Biochemist: Which surface of the target, a lineage-specific thermal regulator protein from Planctomycetaceae, does this 64-residue minibinder cover?

Structural biologist: It covers a patch of helices, strands and loops, where aromatic side chains lie beside a cluster of arginines and lysines. The structures and binding effects we discuss are all predicted rather than measured.

Biochemist: The target sequence, possibly one domain of the protein, is: MTDKTSEKASIDKFDSQLMRGSLDLMILAVLDRDRQYGYSILQELRDASAEKVDLKAGTLYPILHRLEAEKLIRSKWDESTGRKRKWYELTKAGHKRLQQQAQTWHAYVNCIQSLLPPSLAQPLPAT

The starting binder is: MTTRERLLRKFGPDAAEAYDEFKSLAKSMPPEYREELVDFVEDALENKDPALLHDFVAELRAAQ

Here is the predicted structure of the unmutated complex.
């Protein structure tokens, strides 16, 4: 059962493409909870994923700047909480994009789950 | 006290050297990005996470 060769091939093929498609969703989701600055976004991702998402600053900031150029997020320098920081928050378009991406992600997960053999689709401990 | 002196005292010479390299590499970037990136380093220091500085320097070096 566990000695099939498909396990190795599927792991290598999906890592970077799956993560790339998920990063926008993850960042928008963090910003939906509250406004955030760059360091706090990284920490929220690490905390929410039990450290499985270890996004680097060099990857994060280009995404933030692209999302801002697309008007999905906005930024503001603010020192009301102490040291001056650049805070990011969702725009109305950002909230809409988050909803659309979450729906697409859900459909993608459901598709994969319906295709997996029952022995590999163990939903009970989704606990 | 300067950021470099804080790094040296709290985390040793390797962290202080990484900060020097970070600042040098950041000079080649647009000014708006430089200010934001310096701010990220300050946050990492306040949270006692100098490994993030080393990672960032490595990423900036690779992007040259």
């Amino acid at each position: 059962m566990t000695d099939k060769t498909s396990e190795k091939a599927s792991i290598d093929k999906f890592d970077s493409q799956l993560m790339r498609g998920s990063l926008d969703l993850m960042i928008l989701a963090v910003l939906d909870r509250d406004r955030q600055y760059g360091y706090s976004i990284l920490q929220e991702l690490r905390d929410a994923s039990a450290e499985k998402v270890d996004l680097k600053a060099g990857t994060l900031y280009p995404i933030l700047h692209r999302l801002e150029a697309e008007k999905l997020i906005r930024s503001k320098w603010d020192e009301s909480t102490g040291r001056k920081r650049k805070w990011y928050e969702l725009t109305k378009a950002g909230h809409k994009r988050l909803q659309q991406q979450a729906q697409t992600w859900h459909a993608y997960v459901n598709c994969i789950q319906s295709l997996l053999p029952p022995s590999l689709a163990q939903p009970l401990p989704a606990t | 006290m300067t950021t470099r002196e804080r790094l040296l005292r709290k985390f040793g010479p390797d962290a202080a050297e990484a900060y020097d390299e970070f600042k040098s590499l950041a000079k080649s970037m647009p000014p708006e990005y430089r200010e934001e990136l310096v701010d990220f380093v300050e946050d990492a220091l306040e949270n006692k996470d100098p490994a993030l500085l080393h990672d960032f320097v490595a990423e900036l070096r690779a992007a040259q």

How do they meet?

Structural biologist: Mostly through binder helix 3. Its F40 rests against target Y39, L42, A57 and Y61, while its acidic residues form salt bridges along the target's basic stretch from R83 to K86. Binder helix 4 reaches target Y39 and the segment from K56 to G58. This design is our current lead.

Biochemist: Trial 1 makes the mutation F56H in binder helix 4. What happens?

Structural biologist: It ranks lower than the current lead. Binder F56 lies against target A57 and G58, and with histidine there is no reliable placement on the target. A more polar ring may suit that small, nonpolar patch less well.

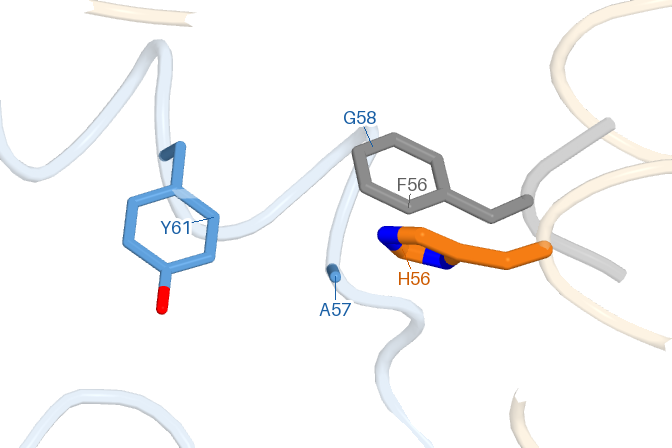
Binder F56H beside target A57, G58 and Y61, with the old side chain gray, the new one orange and target residues blue. In every panel, a dashed line is a polar contact in that particular model; only those that persist from model to model count as bonds in the text.

Biochemist: Trial 2 combines D49E in a binder loop with L52W in helix 4.

Structural biologist: The predicted effect is negative. Binder D49 grazes target Y39 and Q43, and L52 leans on that same tyrosine. Both replacements are larger, so crowding is plausible, but the variant's position is uncertain and neither mutation can be singled out.

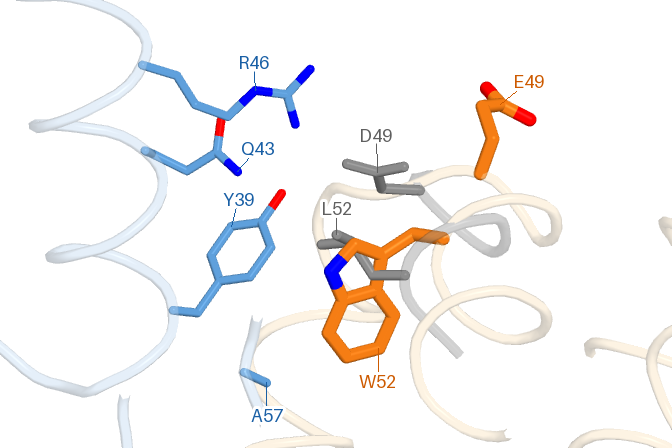
Binder L52W and D49E laid onto the earlier pose, with target Y39, Q43, R46 and A57.

Biochemist: What about trial 3, Y33L and D39H in binder helix 3?

Structural biologist: That pair is inferior by the score. Binder Y33 touches target H65, while binder D39 lies against target W77 and R85 and pairs with R83. Losing the aspartate's charge could matter, as could losing the tyrosine ring, but the new contacts cannot be read with confidence.

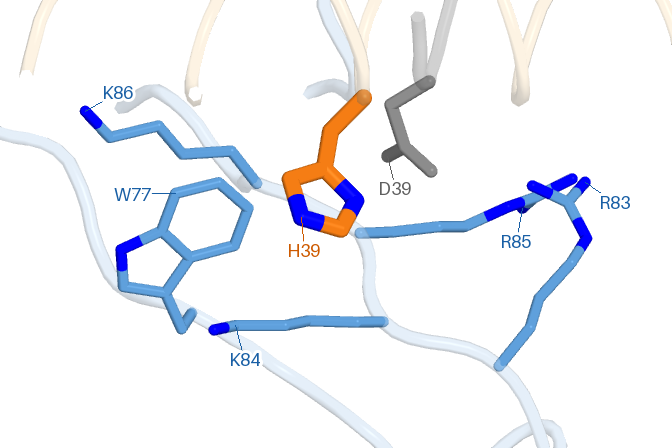
Binder D39H with target W77 and R83 through K86.

Biochemist: Trial 4 puts S28T in binder helix 2 and E32D in helix 3.

Structural biologist: The ranking is essentially unchanged. Neither original residue contacts the target consistently, nor does T28. Binder D32 gains a hydrogen bond to target W77 and a salt bridge to K86, yet these bring no clear overall benefit. The starting design remains the current lead.

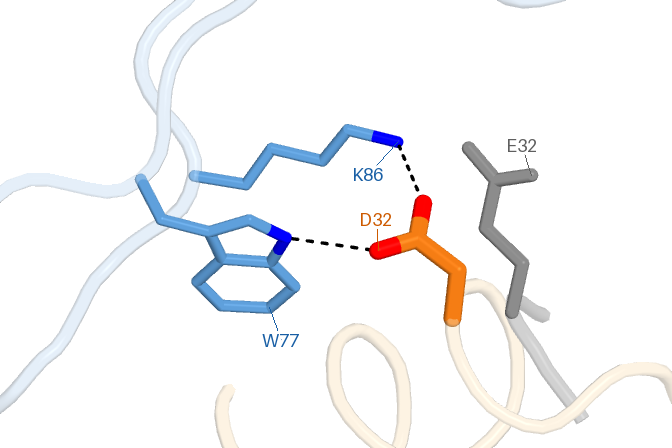
Binder E32D with target W77 and K86.

Biochemist: How does trial 5 fare, with E36A and D39P in binder helix 3?

Structural biologist: It is a far poorer predicted binder. Binder E36 nestles against target Y61 and W77, hydrogen-bonds to H65 and Y88, and pairs with K86. Alanine cannot make those polar bonds. Proline removes the acid facing target R83 and may also distort the helix. Any of these could explain why no convincing complex emerges.

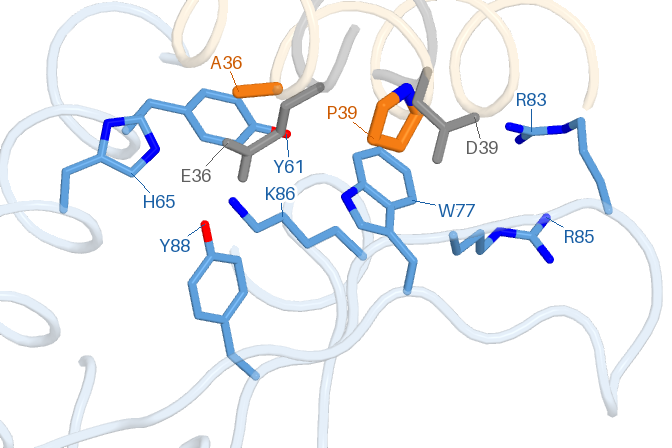
Binder E36A and D39P laid onto the earlier pose, with target Y61, H65, W77, R83, R85, K86 and Y88.

Biochemist: Trial 6 is F40L alone, in binder helix 3.

Structural biologist: It ranks far higher and becomes the current lead. Leucine keeps the phenylalanine's contacts with target Y39 and Y61 but gives up L42 and A57. Elsewhere, binder D39 gains a hydrogen bond to the backbone of target K86, binder D49 gains one to target Y39, and binder E36 settles against target H65 while leaving Y88. Binder D43 loses touch with target Y37. My inference is that the smaller side chain lets the helix seat more comfortably, helping its neighbours form polar bonds.

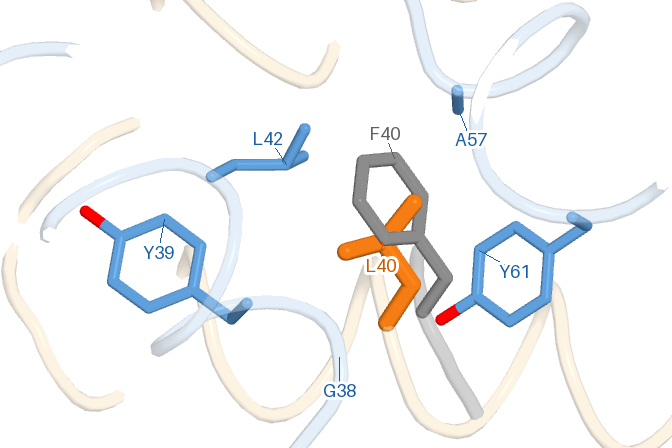
Binder F40L with target Y39, L42, A57 and Y61.

Biochemist: With L40 carried forward, trial 7 adds L37I in binder helix 3 and E59S in helix 4.

Structural biologist: The predicted effect is strongly negative. Binder L37 touches target Y61, whereas I37 has no lasting contact. Binder E59 lies along target K56 and hydrogen-bonds to the G58 backbone, while the shorter serine merely touches G58. Binder L40 also loses target Y39. The fit seems to suffer on both helices, though I cannot divide the blame.

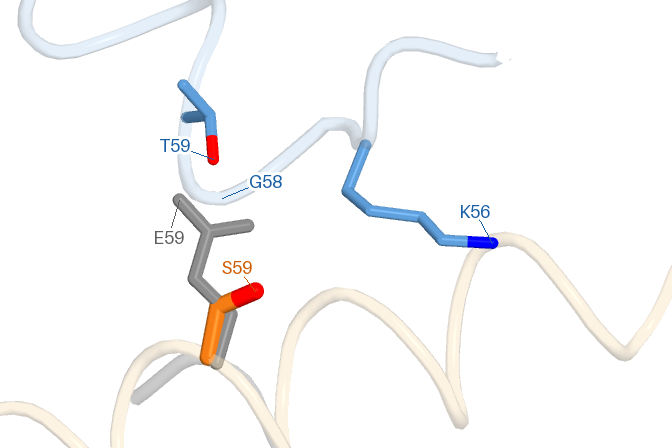
Binder E59S with target K56, G58 and T59, the old binder laid onto the new pose.

Biochemist: And trial 8, binder E36H with E59N?

Structural biologist: It is far inferior by the score. The current lead uses E36 to bond with target H65 and K86, and E59 to reach the backbone of target G58. The variant has no dependable arrangement on the target. Removing two acids near lysines is a plausible cause, but their effects are not separated.

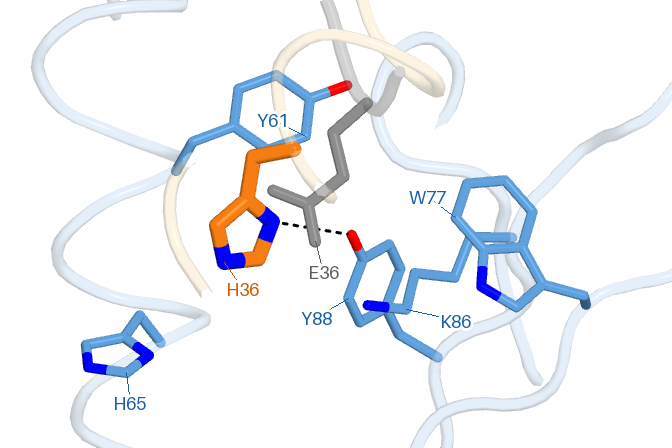
Binder E36H with target Y61, H65, W77, K86 and Y88.

Biochemist: Trial 9 makes L40I in the binder, exchanging one isomer for another.

Structural biologist: This ranks far lower. Leucine touches both target Y39 and Y61, while isoleucine keeps only Y61. Binder Y33 and L37 also lose target Y61, and gains elsewhere, including a salt bridge from binder E46 to target R85, do not compensate. Isoleucine branches nearer the backbone, which may alter how the helix sits. Since leucine also outranks phenylalanine, shape appears to matter here beyond hydrophobicity.

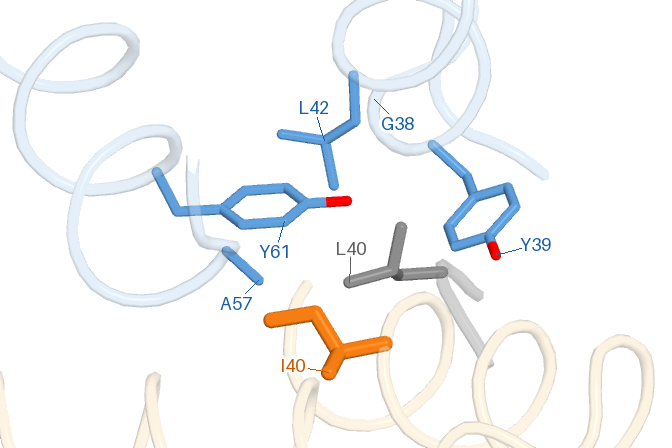
Binder L40I with target Y39, L42, A57 and Y61.

Biochemist: What does P31K, early in binder helix 3, do in trial 10?

Structural biologist: It gives a much poorer predicted binder. Neither residue keeps contact with the target, so the contacts do not explain this. Proline might help define the start of the helix, but that is conjecture.

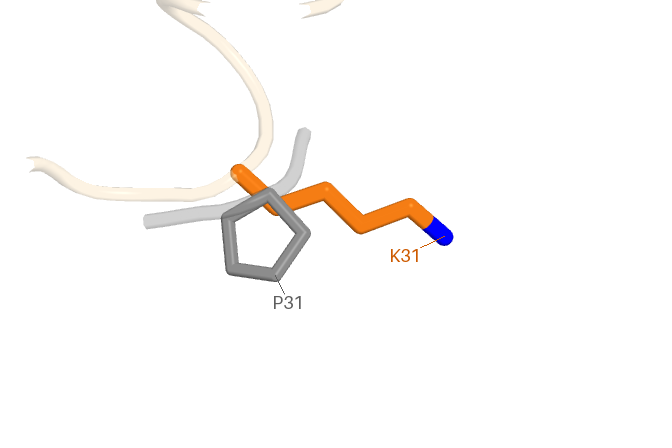
Binder P31K, the old binder laid onto the new pose, with no target residue near enough to draw.

Biochemist: Trial 11 pairs N47H in binder helix 3 with F56L in helix 4.

Structural biologist: The predicted effect is positive, and both mutations join the current lead. Binder N47 touches target Y39, and histidine keeps that contact while also resting against Y37 and hydrogen-bonding to it. Binder L56 only brushes target A57, where phenylalanine sits more firmly. Nearby, binder D43 and E46 gain contacts with target R85, though others go, including binder E36 against target W77. The histidine's reach to a second tyrosine is an appealing explanation, but neither mutation is tested alone.

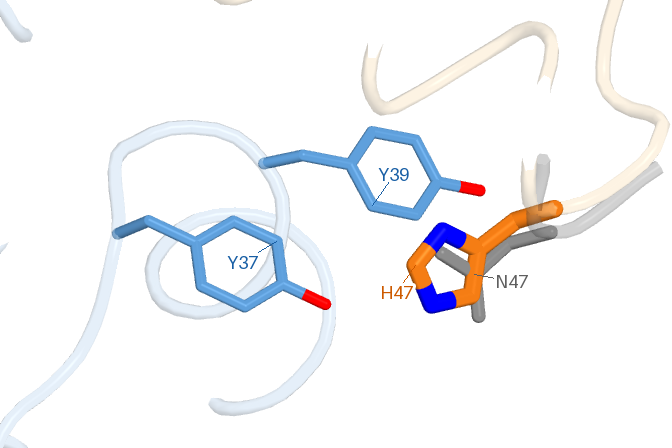
Binder N47H with target Y37 and Y39.

Biochemist: Trial 12 is binder E36Q by itself.

Structural biologist: The variant ranks lower. Glutamine stays against target Y61 and hydrogen-bonds to Y88, but loses the glutamate's hydrogen bond to H65 and salt bridge to K86. Binder D39 also loses its bond to the target K86 backbone. Because glutamine and glutamate are nearly the same size, this suggests that the charged carboxylate itself matters.

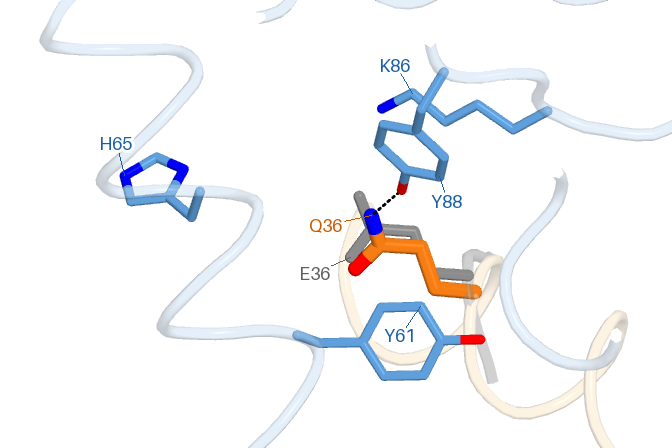
Binder E36Q with target Y61, H65, K86 and Y88.

Biochemist: In trial 13, binder helix 3 gets L45I and helix 4 gets L52F.

Structural biologist: That design is superior by the score and becomes the current lead. Binder position 45 has no consistent target contact with either residue. At binder position 52, leucine touches target Y39, while phenylalanine reaches both Y39 and L42. Binder E59 also gains contact with target A57, though binder L37 slips from target Y61. The ring may cover this hydrophobic patch more fully, but an indirect contribution from I45 remains possible.

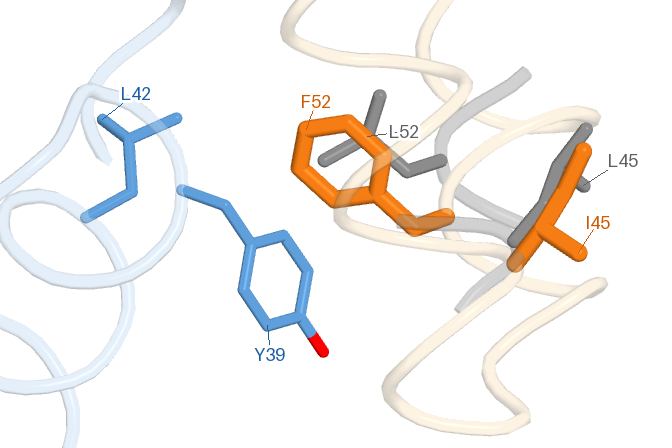
Binder L52F and L45I with target Y39 and L42.

Biochemist: Trial 14 returns to binder L37I, now alone.

Structural biologist: It is a poorer predicted binder. Leucine only skims target A57, whereas isoleucine sits against Y61, so the contacts offer no clear reason for the drop. Isoleucine's weaker preference for helices is one possibility, consistent with trial 7 as well.

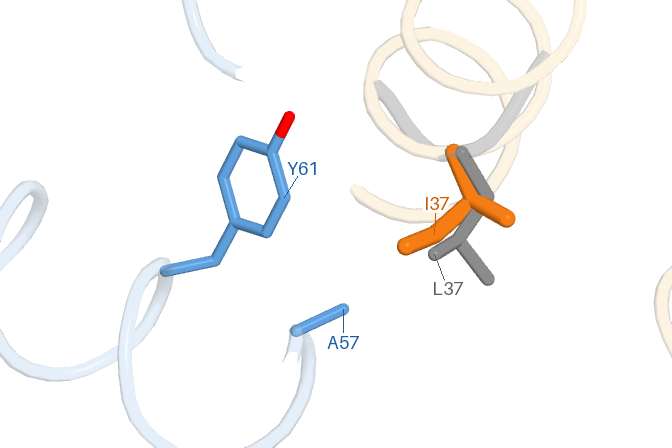
Binder L37I with target A57 and Y61.

Biochemist: What comes of binder D39K and E59Q in trial 15?

Structural biologist: A large negative predicted effect. Binder D39 pairs with target R83, lies against W77 and R85, and bonds to the K86 backbone, so lysine there probably meets repulsion. Binder E59 bonds to the backbone of target A57 and G58, which neutral glutamine might do less well. The variant cannot be placed reliably, and either mutation could contribute.

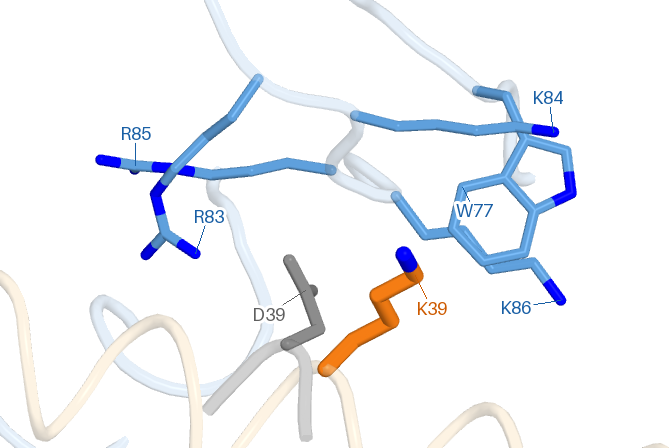
Binder D39K with target W77 and R83 through K86.

Biochemist: Trial 16 combines binder E36R and F52T.

Structural biologist: It ranks far below the current lead. Arginine puts a positive charge where glutamate pairs with target K86, and threonine removes the ring covering target Y39 and L42. Both are plausible costs, though there is no trustworthy complex in which to examine them.

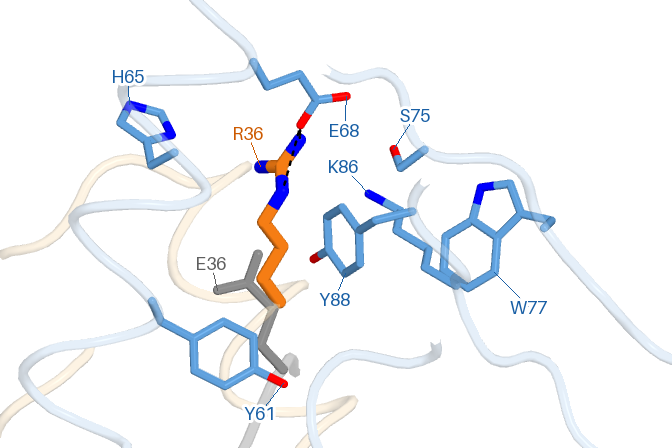
Binder E36R with nearby target residues, including Y61, H65, E68 and K86.

Biochemist: Which design is best overall?

Structural biologist: The one from trial 13, which carries F40L, L45I, N47H, L52F and F56L. It ranks far higher than the start, and its interface is predicted with confidence.

Its sequence is: MTTRERLLRKFGPDAAEAYDEFKSLAKSMPPEYREELVDLVEDAIEHKDPAFLHDLVAELRAAQ

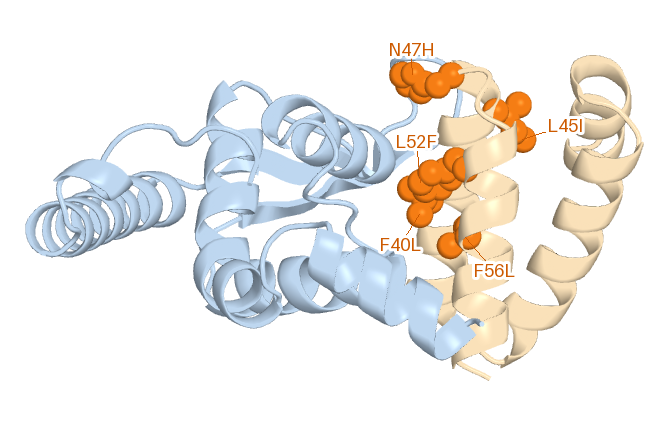
The whole final complex, with the target pale blue, the binder pale orange and side chains that differ from the start as orange spheres.

Biochemist: So what does this target want from a binder?

Structural biologist: The predictions favor an acidic helix face beside a carefully shaped hydrophobic patch. Binder E36 engages target H65 and K86, and its charge has the most direct support. Binder D39, D43 and E46 face target R83 and R85, while binder E59 reaches the backbone of target A57 and G58.

Against target Y39 and Y61, the predictions strongly favor leucine at binder position 40 over phenylalanine or isoleucine. They also favor the designs with H47 beside target Y37 and F52 over target Y39 and L42, although each arrives with a second mutation.

They disfavor the individual binder mutations E36Q, L37I, L40I, F56H and P31K, even though that proline makes no steady contact. On the less direct evidence of paired mutations, they also argue against giving up the acids at binder positions 39 and 59, or pointing positive charge at the target's basic stretch.